Client: What chemical problem does this site on the bacterial ribosomal silencing factor RsfS pose?

Target: MRSIIGSLLEKKAHDVIVLDIRRISAMTDFVIIAGGSSDRQISSIANNLIDSIKKRPFGVEGLSGSRWVVIDYGDVIIHIIHDDLRPYYNLEGLWPDAKELIVEN

Starting minibinder: SKEELLKELQELYQAQYAVAGQVFGQDEEIQKIFFKYIKPQFEGTKPSEEGLKENIEKNKKILKELEEKLAQQ

Co-folded model of the target and the binder:
């Protein structure tokens, strides 16, 4: 997980949030939500993450449009979403009881 | 009940994502993400009743805003 966060911050992803859902969901252990200002930045963040992590993701969605990319590693699911879209999808609200882990500024 | 709140919230998210897809022009891609990664959360996640009510109210406001945006296109 630290290498995932490091990759996101290296590419200057916005407002990175880590949600610990181990006690409220059986689907995954952690959800990471990050923003980007353009499709080009979001594509760069997503591709750098995939290239940096040795294990192959179980799934990748949204990379072609690069406005909302989902990268599924099983125990961690990463959402990289355009800053303008992020408030309208309210991803954080899906897990209102989740513990938010420390996010580096 | 929690079951009724979960059903209401799921339906609200689905409507919200559909309207957002029309507003931003990404309906097919957003629907695929919704059904693959968002909808299953309502089957595997057990939020508190208070959390559900707060989320319902927030998403109602978001949906209203999206519908107004769509009407102005």

Consultant: A binder must cover aromatic and aliphatic side chains while satisfying the polar groups around them. The target presents Trp68, Tyr88, Tyr89, Leu94 and Trp95 alongside Glu61, Arg67, Asp72 and Asn90, and the binder meets them with three helices and their loops. Every structure and outcome here is computed, and none is measured.

Client: What happens when the binder takes Ala20 to Asp and Tyr37 to Leu?

Consultant: That mutant ranks far worse than the start. Asp20 adds a hydrogen bond to target Tyr89, but may pay for burying a charge. Leu37 leaves the target's Glu61, Val70 and Asp72 for the patch around Trp68 and Leu94. Either replacement could be responsible.

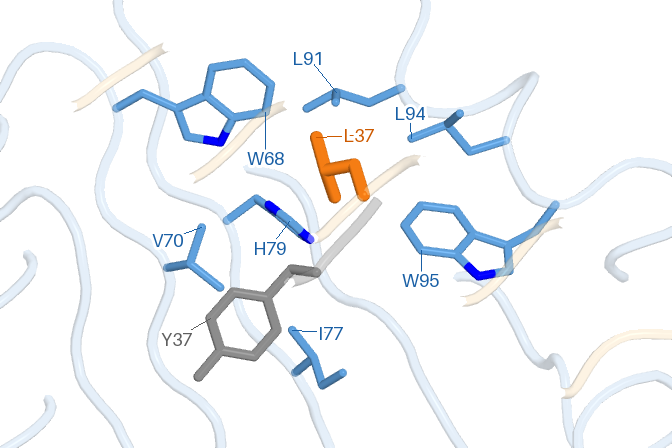
Tyr37 to Leu, with the old side chain gray, the new one orange, and target residues including Trp68 and Leu94 blue. Dashes in these pictures mark polar contacts in a single prediction; only those that persist from model to model count as bonds in the text.

Client: And Phe24 to Gly with Gln26 to Lys?

Consultant: The pair is predicted to diminish binding. Phe24 rests against target Leu85 and Tyr88, and glycine gives up that cover, which probably matters. Lys26 lies against target Arg67, as glutamine does, but brings like charges together.

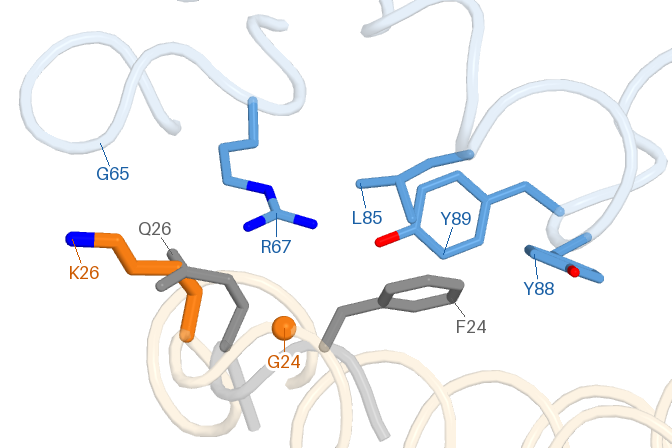
Phe24 to Gly and Gln26 to Lys, near target Arg67, Leu85 and Tyr88.

Client: What about Phe24 to Trp with Thr45 to Gln?

Consultant: These are predicted to be tolerated, ranking about level, so the start remains the current lead. Tryptophan still covers target Leu85 and Tyr88, suggesting either aromatic ring serves. Gln45 engages the target's Ile24, Trp95 and Leu94 backbone, which threonine only grazes, without net benefit.

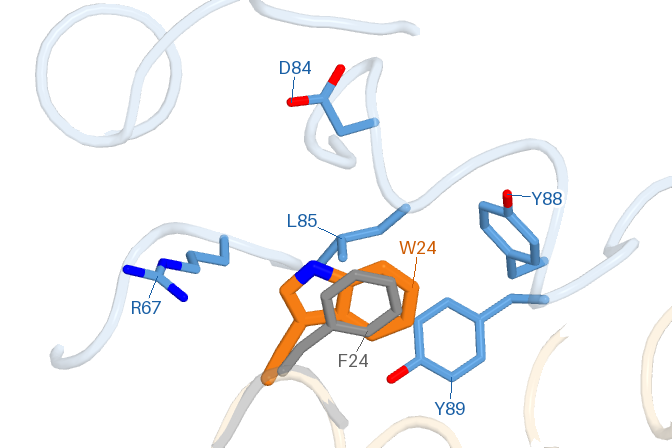
Phe24 to Trp, beside target Leu85 and Tyr88.

Client: Tyr13 to Gln and Gln16 to Glu?

Consultant: This is a poorer predicted binder. Tyr13's hydrogen bonds to target Asn90 disappear, along with most of its contact with target Leu94. Glu16 also lacks glutamine's bond to the target's Tyr88 backbone. Both losses may contribute.

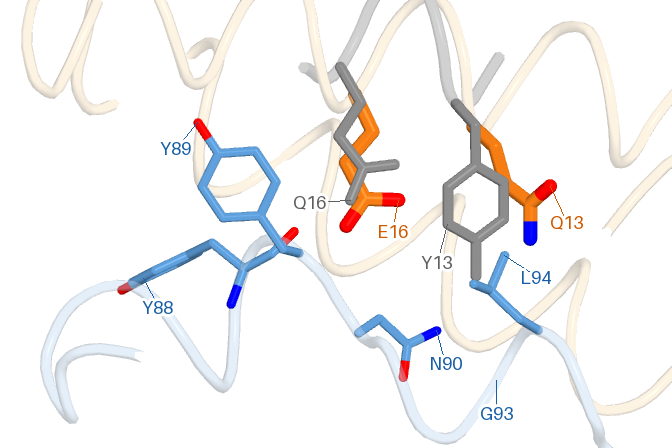
Tyr13 to Gln and Gln16 to Glu, with target Tyr88, Asn90 and Leu94.

Client: How does Pro47 to Ala fare?

Consultant: It ranks better and becomes the current lead. Both residues touch target Pro96, so that contact explains little. Releasing proline's backbone constraint may let the loop settle, as the binder's neighbouring Lys46 now leans on target Ile24.

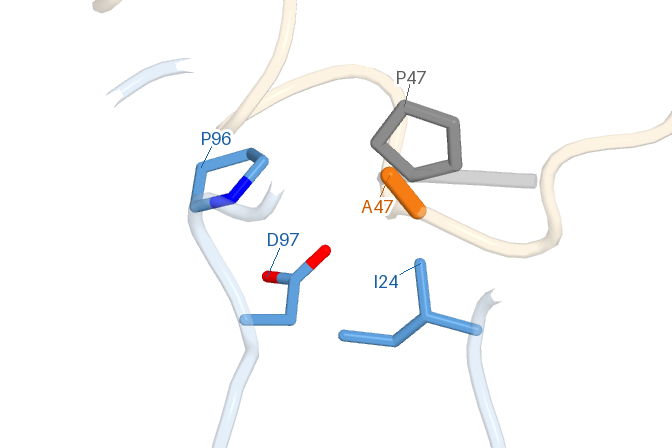
Pro47 to Ala, near target Ile24, Pro96 and Asp97.

Client: And Phe24 to Glu?

Consultant: The mutant is predicted to bind more weakly. Glutamate forms a salt bridge with target Arg67 and still touches target Leu85, but loses the target's Tyr88. A charge pair apparently cannot make up for the ring's packing.

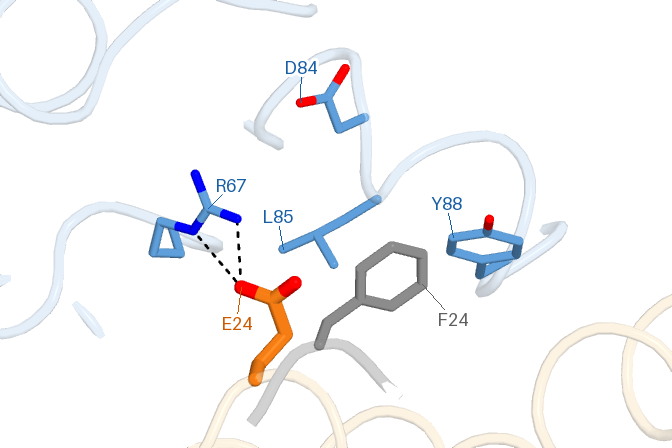
Phe24 to Glu, with target Arg67, Leu85 and Tyr88.

Client: What of Ile33 to Val with Ala47 to Pro?

Consultant: Together they rank worse. The shorter valine keeps the target's Trp68 and Val70 but no longer reaches its Glu61. Proline still meets target Pro96, yet restoring it undoes the earlier gain, so valine may not be at fault.

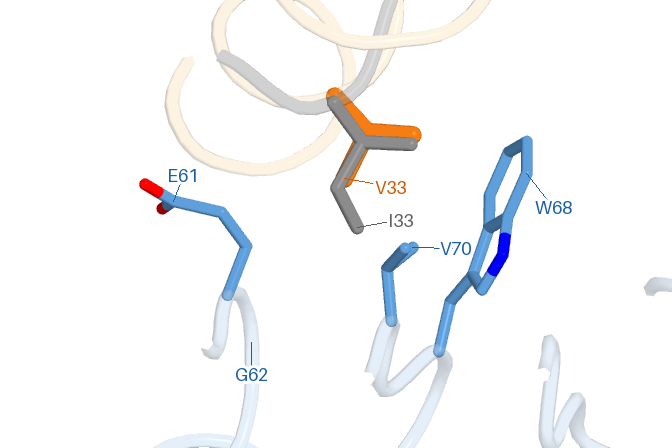
Ile33 to Val, beside target Glu61, Trp68 and Val70.

Client: Gln16 to Ala and Ile38 to Met?

Consultant: This pair is predicted to be advantageous, and both join Ala47 in the current lead. Met38 keeps isoleucine's contacts with target Trp68 and Leu94 and adds target Leu91, perhaps because its flexible chain fits deeper. Ala16 surrenders the hydrogen bond to the target's Tyr88 backbone, which therefore looks dispensable. Neither replacement can be credited alone.

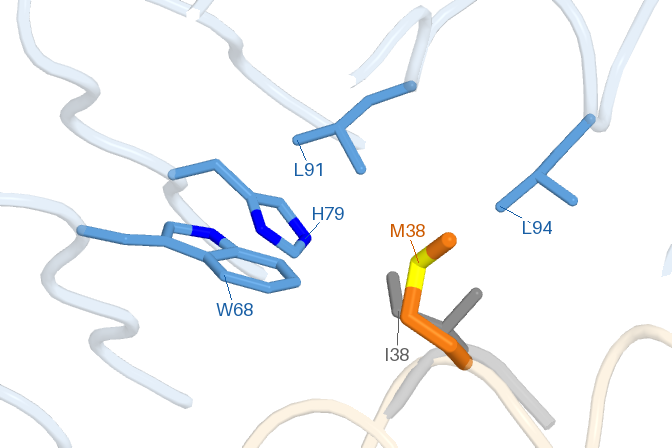
Ile38 to Met, among target Trp68, Leu91 and Leu94.

Client: What comes of Gly25 to His with Gln41 to Glu?

Consultant: A much poorer predicted binder. Gly25's backbone hydrogen bond to target Arg67 vanishes, possibly because histidine cannot adopt the same loop shape. Glu41 retains glutamine's bonds to target Ser25 and Trp95, but puts a charge in largely nonpolar surroundings. Binder Tyr13 also loses its bonds to target Asn90.

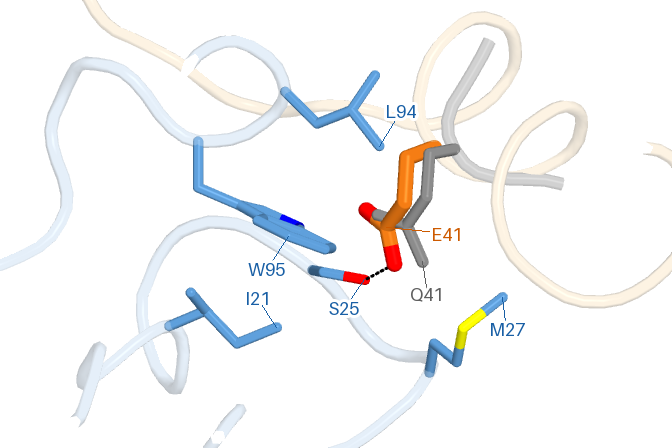
Gln41 to Glu, with target Ser25, Met27 and Trp95.

Client: And Pro40 to Gln with Glu65 to Gln?

Consultant: They are predicted to be severely damaging, and their own contacts don't explain why. Before and after, position 40 has no lasting partner and position 65 only brushes target Tyr88. The effect may be indirect, since binder Lys32 loses its salt bridge to target Glu61.

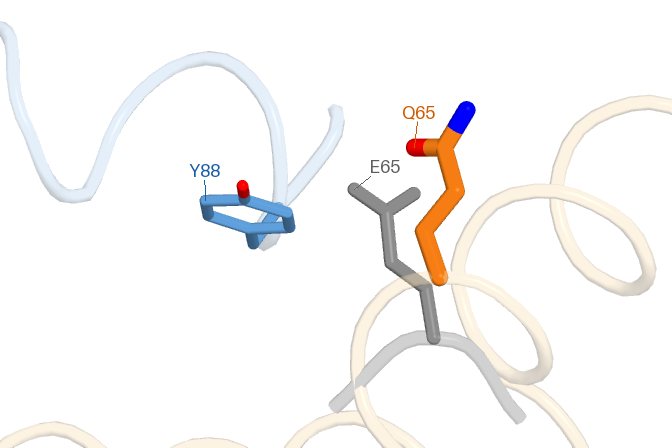
Glu65 to Gln, near target Tyr88.

Client: How about Tyr37 to Val and Lys58 to Leu?

Consultant: That combination ranks far worse. Valine keeps target Val70 but loses tyrosine's contact with target Ile77 and its hydrogen bond to target Asp72. Leucine cannot reproduce lysine's hydrogen bond to target Asn90. Two separate attachments seem to weaken at once.

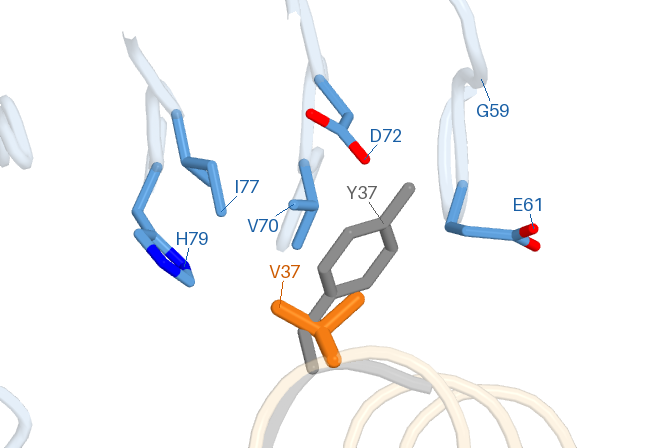
Tyr37 to Val, facing target Val70, Asp72 and Ile77.

Client: Asn55 to Gln with Glu65 to Asp?

Consultant: These are predicted to boost binding, and both enter the current lead. Gln55 keeps a hydrogen bond to target Asn90, drops one to the target's Gly93 backbone and extends to its Pro96. Position 65 still only skims target Tyr88. The longer reach is a plausible cause, though no mutant isolates it.

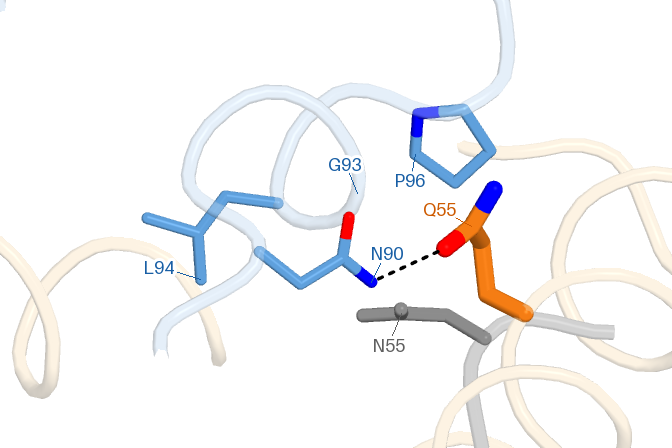
Asn55 to Gln, with target Asn90, Gly93 and Pro96.

Client: What do Leu9 to Val and Asn59 to Ile do?

Consultant: They are predicted to diminish binding sharply. Leu9's faint contact with target Gly93 disappears, and position 59 stays at the fringe of target Asn90, which hardly accounts for the drop. Two beta-branched side chains might disturb the binder's own helices.

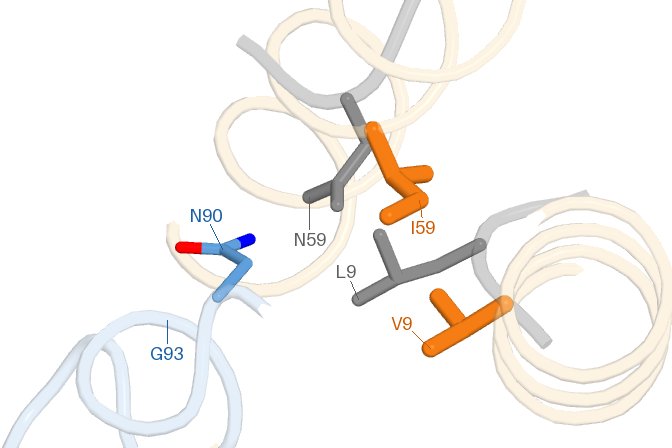
Leu9 to Val and Asn59 to Ile, near target Asn90 and Gly93.

Client: And Tyr37 to Asn?

Consultant: This single replacement ranks far worse. Tyrosine spans target Val70 and Ile77 and hydrogen-bonds to target Asp72, whereas asparagine scarcely reaches target Glu61. Polarity alone seems insufficient without the ring's length and surface, and the leucine and valine mutants also fit a need for that ring.

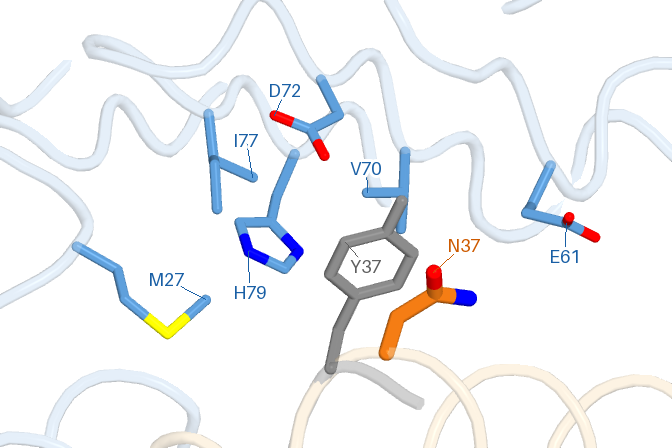
Tyr37 to Asn, with target Glu61, Val70, Asp72 and Ile77.

Client: What about Lys32 to Trp?

Consultant: It is predicted to bind more weakly. Tryptophan touches target Glu61 and hydrogen-bonds to it, but lysine's salt bridge is gone. This acidic edge appears to prefer a positive partner.

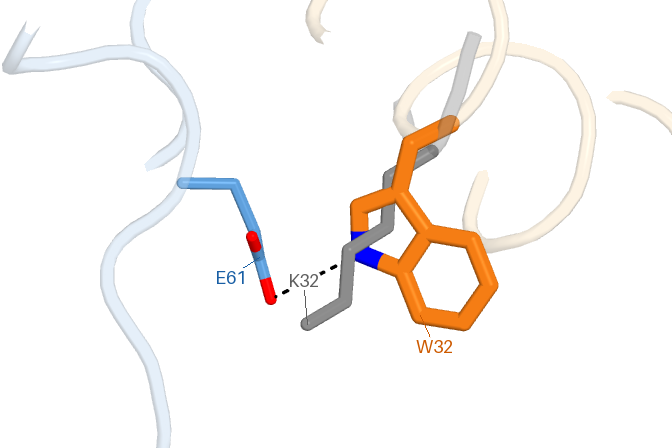
Lys32 to Trp, beside target Glu61.

Client: And Lys58 to Ala?

Consultant: That is predicted to be damaging. Lysine lies along target Asn90 and donates a hydrogen bond, while alanine falls short of the target. The Leu58 mutant lacks the same bond, suggesting that it contributes.

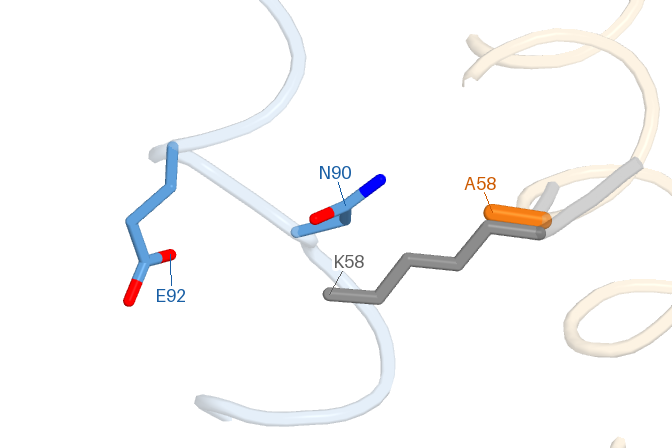
Lys58 to Ala, near target Asn90 and Glu92.

Client: Which design is best overall?

Consultant: The one carrying Gln16 to Ala, Ile38 to Met, Pro47 to Ala, Asn55 to Gln and Glu65 to Asp. It ranks far better than the start, and its interface is predicted with confidence.

Final minibinder: SKEELLKELQELYQAAYAVAGQVFGQDEEIQKIFFKYMKPQFEGTKASEEGLKEQIEKNKKILKDLEEKLAQQ

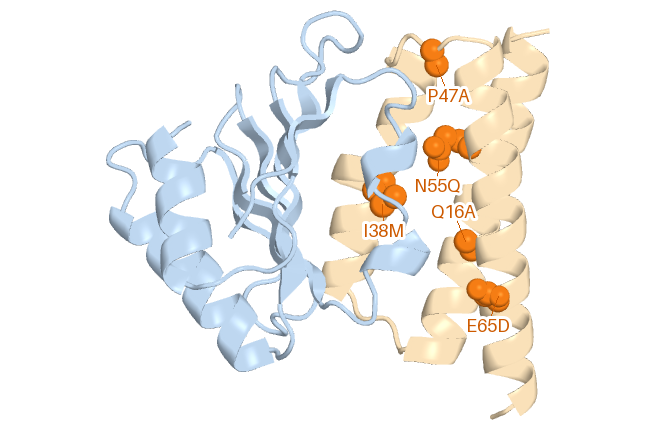
The final complex, with the target pale blue, the binder pale orange and side chains that differ from the start as orange spheres.

Client: So what does this target want from a binder?

Consultant: The predictions favor broad nonpolar cover with well-placed polar partners. On the binder, that means tyrosine at 37, reaching target Val70, Asp72 and Ile77, and an aromatic ring at 24 over target Leu85 and Tyr88. They also favor lysine at 32 against target Glu61, lysine at 58 bonding to target Asn90, and alanine over proline at 47.

Paired replacements give less certain support to the binder's Met38 in the hydrophobic patch, Tyr13 and Gln55 around target Asn90, and glycine at binder position 25. The predictions argue against shrinking position 37, trading the ring at 24 for a charge, or removing either lysine. They also counsel care at binder positions 9, 40 and 59, where little target contact does not guarantee freedom to change.